# A helical minibinder against a creatinase N-terminal domain

The surface covered by this binder ran from an exposed loop rich in aromatic residues, across helices bearing arginines and glutamates, to the C-terminal end of the target. That target was a bacterial creatinase N-terminal domain-containing protein, and its partner was a 73-residue helical minibinder.

Target sequence: MRGKEKDEEMKSKRATSIEHRITVLGQKIKKEKIEAFLIKGTENVSYLSHYWIEGEILLSSRDKFFITTSLFAEEAKSRLNGWQIVIQKDSFEKTISEICKKLRGKRVGFEASHFSFAEYERLRKIKEVEWVPFSGLIESQRAIKDVGELTCIEERKLLK

Starting binder: MSKKEELKKVLELISELADEGVDPDETMQVFNENMSKYDPKDVLDVMLELMKSSPKKSFIHVVYKMYKRAYNQ

The predicted pose of the binder on its target:
């Protein structure tokens, strides 16, 4: 019973943390007058999705897209409840272009520090949206530690 | 137990906590603290071994890429 109650508490705190992080980011991008935000940085993707699954995020006011490959799609679908899992079949930019059809005429932010020049040149060929560069937006959010259960790792005997 | 066997056990435990949904920033902190106790070449070797034996474990794939990038700098 104690283990079951602890597991349910952990699930509840995780769900709340994910929703909070998404809400905070959404408020930040709204203040910047952008309708969606493309996240590529590995640490930032894990921070927002709460899981360590290789992929990228396109976040808007209505949709949470998690873009990954077929290798990790099954795990993403099983873990990321409430996310729209998009499987990249060709290039990353082609996948983003298909999603951007829903964003025609909108301003879409992206984390410039996580794109090479070549990657950005391919991204900007997607003319349906206006690409708006940002640096450090999510990192500054991550610097403000929300309450988590770090002690769960130590209590689960990782460092005995 | 050898240092590499110890390291494998530590990585597997961190991977289990990541799978259970422990906060990623806290998991990364524990990962960094524990990996600093080992030779970076051993850490990379054991991660490669784990990726071969568990090819769909995304946590190891993700941290390997980050760790290798940092090591190569």
């Amino acid at each position: 019973m104690r283990g079951k109650e602890k597991d349910e508490e952990m699930k509840s705190k995780r769900a709340t943390s994910i929703e909070h992080r998404i809400t905070v980011l959404g408020q930040k991008i709204k203040k910047e007058k952008i309708e969606a935000f493309l996240i590529k940085g590995t640490e930032n993707v894990s921070y927002l999705s709460h899981y360590w699954i290789e992929g990228e995020i396109l976040l808007s006011s209505r949709d949470k897209f998690f873009i990954t490959t077929s290798l990790f799609a099954e795990e993403a679908k099983s873990r990321l409840n409430g996310w729209q899992i998009v499987i990249q079949k060709d290039s990353f930019e082609k996948t983003i272009s298909e999603i951007c059809k829903k964003l025609r005429g909108k301003r879409v932010g992206f984390e410039a520090s996580h794109f090479s020049f070549a990657e950005y040149e391919r991204l900007r060929k997607i003319k349906e949206v206006e690409w708006v560069p940002f640096s450090g937006l999510i990192e500054s959010q991550r610097a403000i530690k929300d309450v988590g259960e770090l002690t769960c790792i130590e209590e689960r005997k990782l460092l005995k | 137990m050898s240092k590499k066997e110890e390291l494998k056990k530590v990585l597997e435990l961190i991977s289990e906590l990541a799978d259970e949904g422990v906060d990623p920033d806290e998991t990364m902190q524990v990962f960094n603290e524990n990996m600093s106790k080992y030779d970076p070449k051993d850490v990379l070797d054991v991660m490669l071994e784990l990726m071969k034996s568990s090819p769909k474990k995304s946590f190891i794939h993700v941290v390997y890429k980050m760790y290798k990038r940092a090591y190569n700098q």

All structures and effects described here came from computational prediction, and none was confirmed by experiment. At each step, a script made one or two swaps in the current lead, the best design up to that point.

## The W52 loop and its margins

Step 1 introduced P24->T/S58->L into the binder, and predicted affinity fell. P24 had nestled against target S46, H50 and W52, whereas threonine kept only W52. Leucine at 58 lay against target F72, E75 and R79 but gave up serine's hydrogen bonds to E75 and the W52 backbone. Either loss could have mattered, and the starting design remained the current lead.

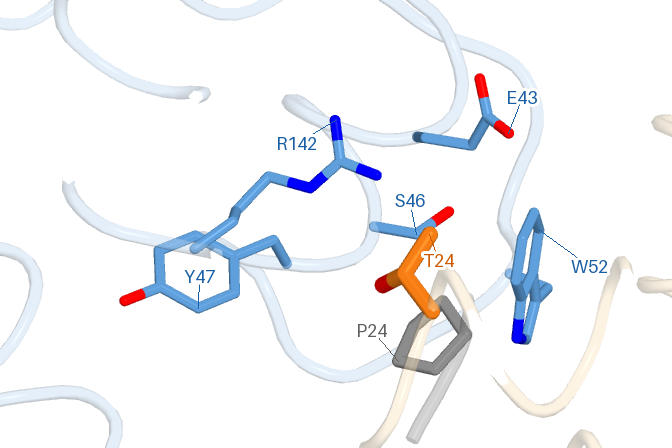
P24->T near target S46, Y47 and W52, with the old binder laid onto the new pose, the old side chain gray, the new one orange and target residues blue. The close-ups each come from a single predicted structure, whose polar contacts are dashed; a bond that most other predictions lack is treated as absent in the text.

In step 2, L17->M/K65->R left the modelled interaction about as strong as before. Methionine retained leucine's contact with target R156 but not with L158. Arginine preserved the salt bridge to target E54, as expected of another long, positive side chain. Neither swap was kept.

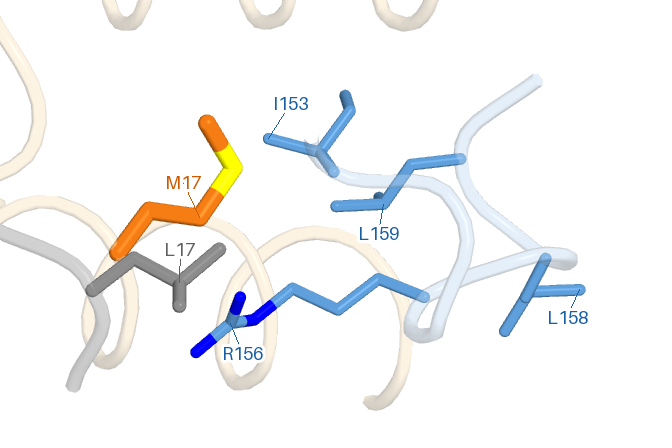
L17->M beside target I153, R156, L158 and L159.

Step 3 tried V62->M, with no appreciable change in predicted affinity. Valine had touched target W52 and E54, and the longer methionine also reached T42 and I53. Meanwhile, binder S58 lost its hydrogen bond to W52 and its contact with F72, which may have offset the gain. The current lead stood.

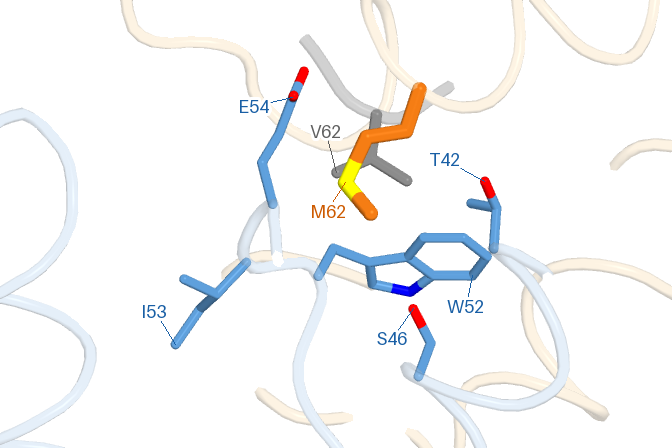
V62->M among target T42, S46, W52, I53 and E54.

## Helices 1 and 2 along the target

With V10->L/E26->I in step 4, the modelled interaction held steady. Binder position 10 had no lasting target contact in either form. Isoleucine at 26 settled against target I153, which glutamate had only grazed, but this nonpolar pairing did not earn the design a place.

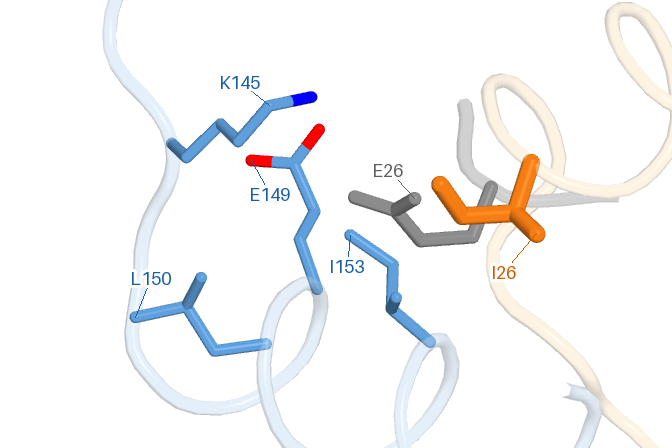
E26->I near target K145, E149, L150 and I153.

Step 5 made the single swap M28->L, and predicted affinity rose. Methionine had rested on target W52, while leucine touched both W52 and E43. A branched, less flexible side chain plausibly fitted better beside the indole ring. Binder D23 also gained a hydrogen bond to target H50, although backbone hydrogen bonds to target R14 and R79 lapsed. This design became the current lead.

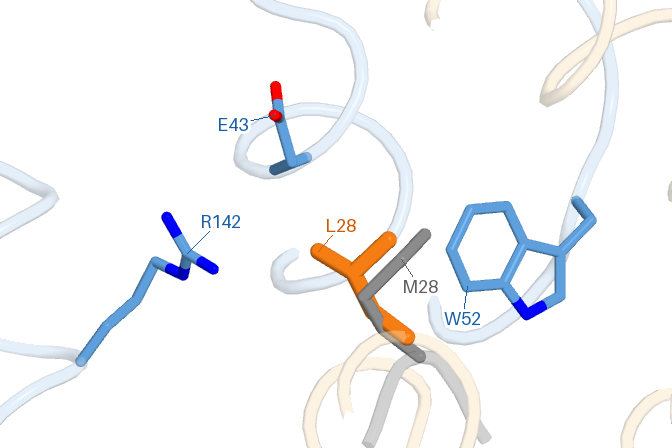
M28->L beside target E43, W52 and R142.

V30->A, in step 6, made little difference to predicted affinity and was not retained. Valine had lacked a consistent partner, and alanine lay against target E154. The hydrogen bond to target H50 passed from binder D23 to the G21 backbone, apparently an even exchange.

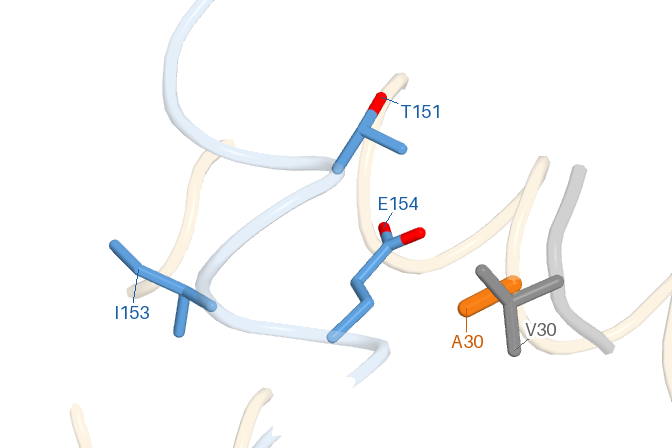
V30->A near target T151, I153 and E154.

Step 7 brought L13->E, and the modelled interaction got stronger. Leucine had made no regular contact, but glutamate lay along target L158 and formed a salt bridge with K160. An acid seemed well suited to this lysine-bearing end of the target. Binder D19 also recovered its backbone hydrogen bond to target R79. E13 joined L28 in the current lead.

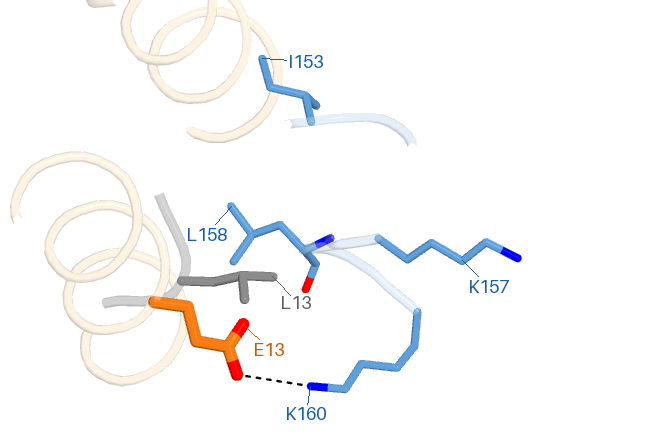
L13->E beside target I153, K157, L158 and K160.

## The rim around R79 and R142

Step 8 reversed a charge with D19->K, yet predicted affinity was essentially unchanged. Aspartate had formed a salt bridge with target R79 while sitting near the like charge of E75, so attraction and repulsion may have roughly cancelled. Lysine kept the backbone hydrogen bond to R79, which needs no particular side chain. D19 stayed.

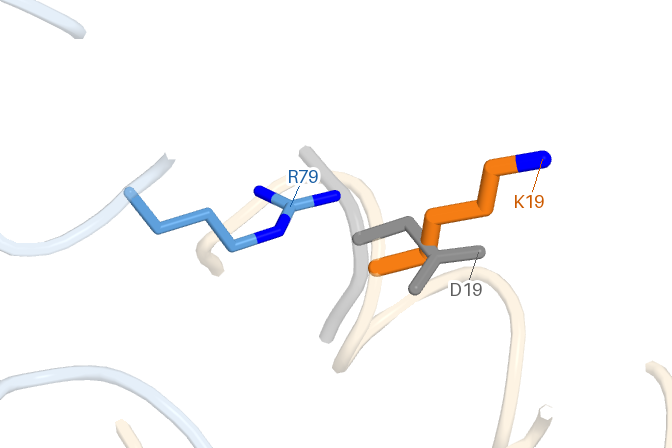
D19->K next to target R79.

After D25->L in step 9, the modelled interaction was neither stronger nor weaker, and the swap was dropped. Aspartate had paired with target R142 at the price of lying near E149. Leucine replaced both charge effects with close contact against Y47, R142 and E149, which may have compensated for the missing salt bridge.

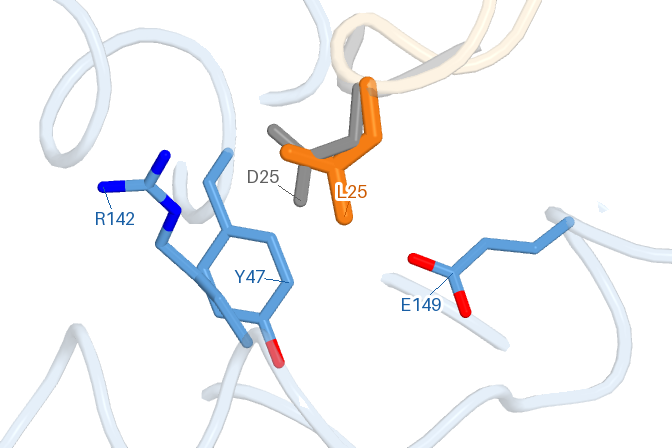
D25->L among target Y47, R142 and E149.

Step 10 placed D25->Y at the same site, and predicted affinity fell sharply. Tyrosine lay against target K145 and E149, losing the R142 contact that both aspartate and leucine had made. Neighbouring binder residues suffered too: P24 left target Y47, and E26 lost its hold on E149 and the L150 backbone. The ring was probably too bulky here, and D25 remained.

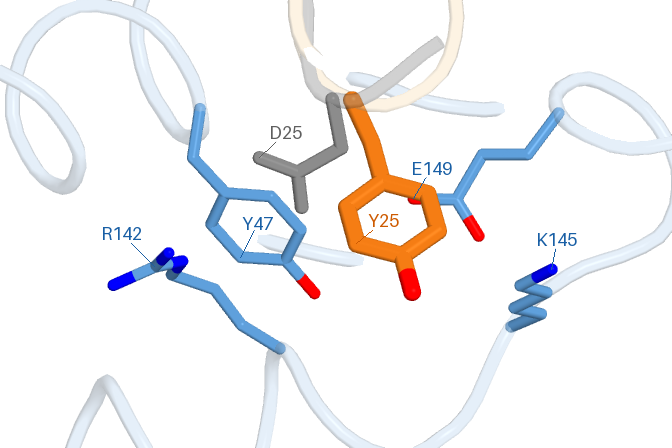
D25->Y near target Y47, R142, K145 and E149.

## Helix 4 and the other faces around W52

In step 11, F59->Y had no clear effect on the modelled interaction and was set aside. Both rings leaned on target W52, and both residues formed a backbone-to-backbone hydrogen bond with it. The added hydroxyl found no partner.

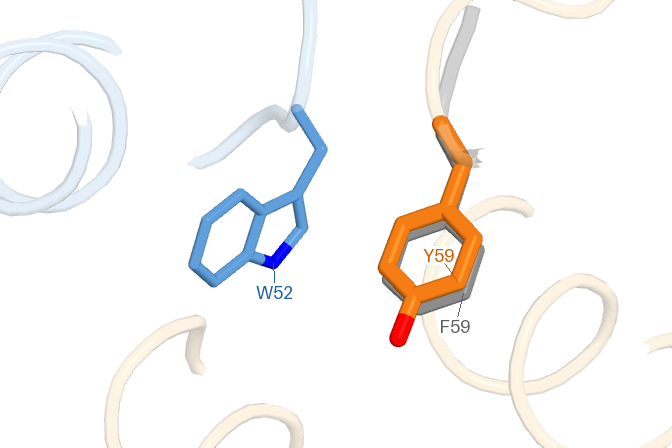
F59->Y against target W52.

Step 12 combined E20->Y/F59->L, and predicted affinity stayed level. Tyrosine at 20 traded a salt bridge with target R156 and a backbone hydrogen bond with R14 for contact with target M10. Leucine at 59 preserved both interactions with W52, suggesting that an aromatic ring was not essential there. The current lead was unchanged.

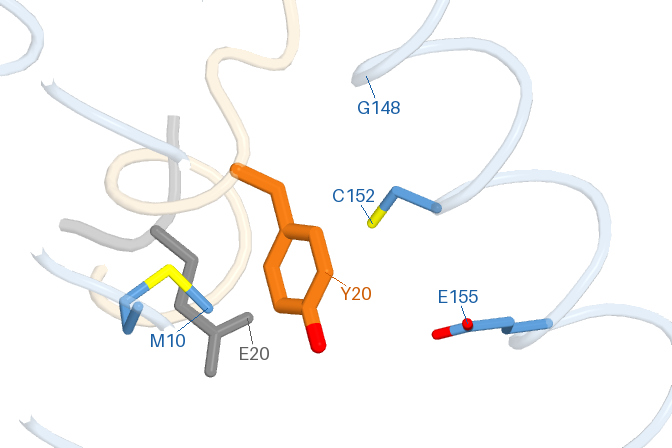
E20->Y near target M10, G148, C152 and E155, with the old binder laid onto the new pose.

Step 13 paired S36->K/V62->M, and the modelled interaction strengthened. Binder position 36 made no sustained target contact as serine or lysine. Methionine at 62 added target T42 to valine's contacts with W52, I53 and E54. Binder M66 also reached T42, and K56 met target L71. Fuller packing was a plausible cause, but V62->M alone had been neutral in an earlier design, so neither swap could be given the credit. Both entered the current lead.

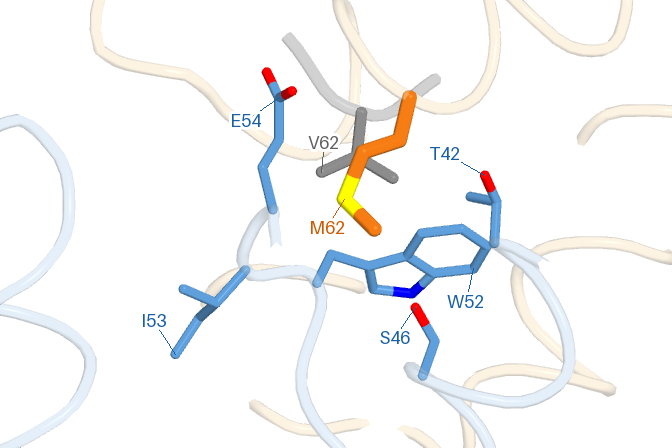
V62->M beside target T42, S46, W52, I53 and E54.

## Binder loops and helix flanks

D23->L/E33->A, in step 14, made the modelled interaction much weaker and was discarded. D23 had formed a salt bridge with target R21, despite the nearby acids D146 and E149. Leucine lost that bridge and lay against E149, C152 and I153 instead. Since binder position 33 had no regular partner either way, the lost charge pair was the likelier cause, though it was not tested alone.

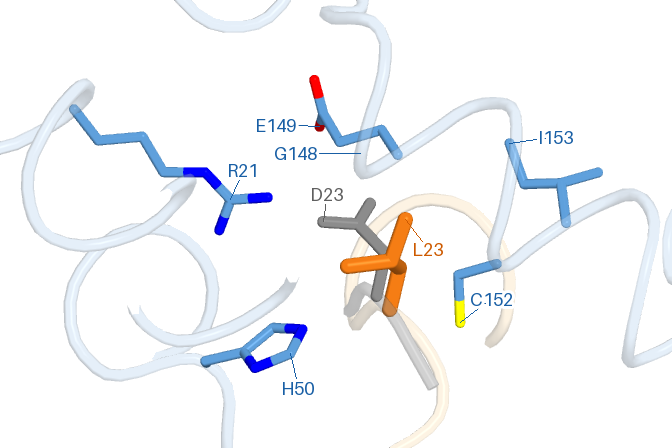
D23->L among target R21, H50, G148, E149, C152 and I153.

Step 15 tested K9->E/H61->Y, and predicted affinity hardly moved. Binder position 9 stayed out of steady contact with the target. Tyrosine at 61 rested against target E54, which histidine had merely brushed, but the pair was not carried forward.

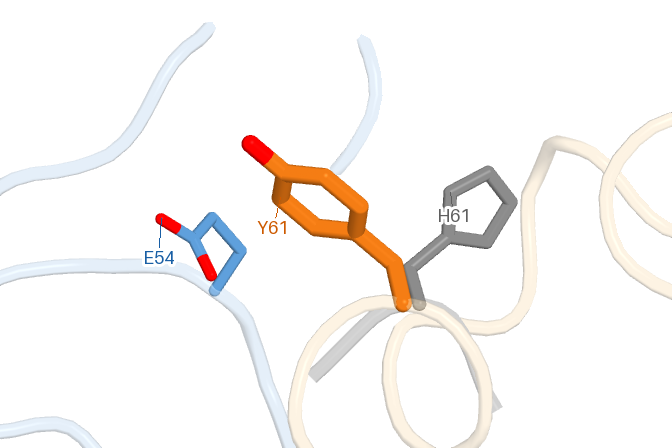
H61->Y next to target E54.

With L28->V/V30->I in step 16, predicted affinity dropped steeply. Valine at 28 still touched target W52, while isoleucine at 30 met target L158 in place of L159. These modest contact changes did not explain so large a fall. Valine is shorter than leucine and less favorable in a helix, which may have contributed. The current lead kept L28 and V30.

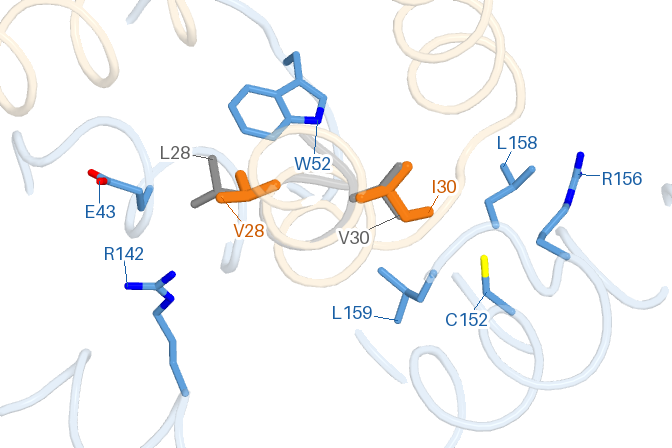
V30->I and L28->V, with target E43, W52, R142, C152, R156, L158 and L159.

Step 17 shortened two side chains through D25->S/M66->A, and the modelled interaction weakened greatly. Serine only skimmed target Y47, R142 and E149, offering neither aspartate's salt bridge nor leucine's packing. Alanine at 66 lost methionine's contacts with target T42, E43 and W52. Either gap could have been responsible, and both swaps were rejected.

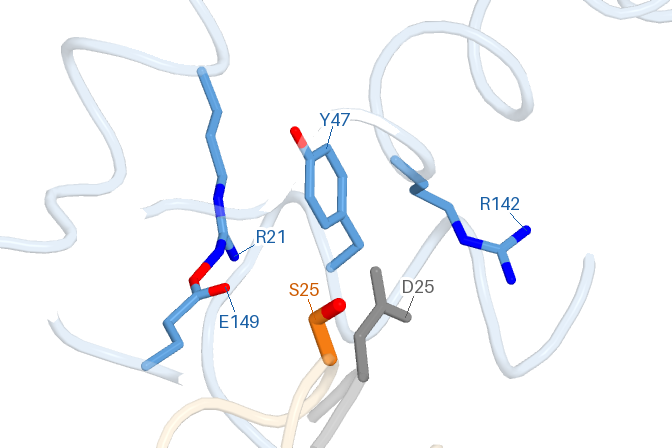
D25->S near target R21, Y47, R142 and E149.

In step 18, I14->W/K56->H lowered predicted affinity markedly. Binder position 14 had no stable target contact before or after, and histidine at 56 gave up lysine's contact with target L71 for a glancing one with R79. The whole pose shifted, breaking the salt bridge between binder D23 and target R21. The large tryptophan may have disturbed the binder's own packing, but the two effects could not be separated. Neither swap was adopted.

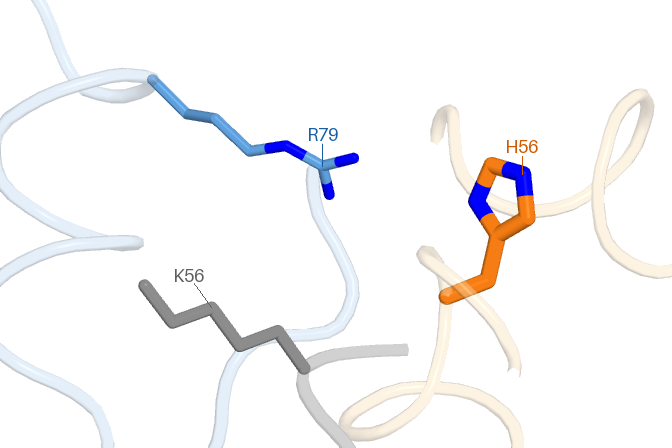
K56->H near target R79, with the old binder laid onto the new pose.

## What the surface asked of a binder

The best design came from step 13 and carried L13->E/M28->L/S36->K/V62->M. Its predicted affinity was far above that of the starting binder, and its interface was modelled with confidence.

Final binder: MSKKEELKKVLEEISELADEGVDPDETLQVFNENMKKYDPKDVLDVMLELMKSSPKKSFIHMVYKMYKRAYNQ

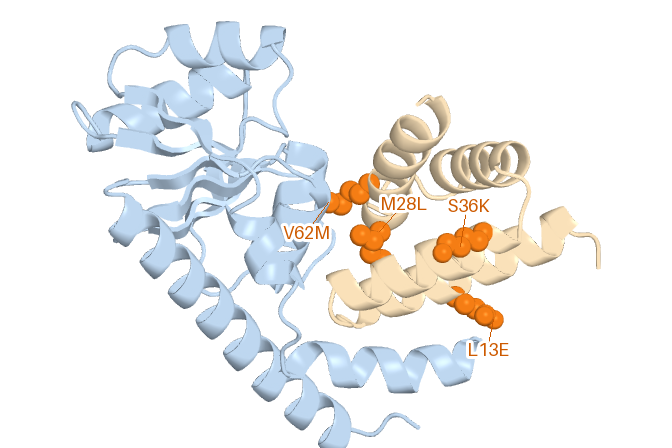
The whole final complex, with the target pale blue, the binder pale orange and side chains that differ from the start as orange spheres.

The predictions favored a nonpolar enclosure for target W52, built from binder A18, P24, L28, F59, M62, V63 and M66. Leucine was preferred at 28, and methionines at 62 and 66 extended the cover to target T42. Position 59 accepted phenylalanine, tyrosine or leucine.

Around this core, they favored aspartate at binder position 23 facing target R21, aspartate or leucine at 25 beside target R142, and lysine or arginine at 65 for target E54. Glutamate at 13 raised predicted affinity, although its bridge to target K160 did not persist in the final model. The charge at 19 mattered little.

The clearest thing to avoid was a bulky ring at binder position 25. With less certainty, because the swaps came in pairs, the predictions also argued against removing the acid at 23, replacing P24 or S58, shortening 28 or 66, and combining tryptophan at 14 with histidine at 56.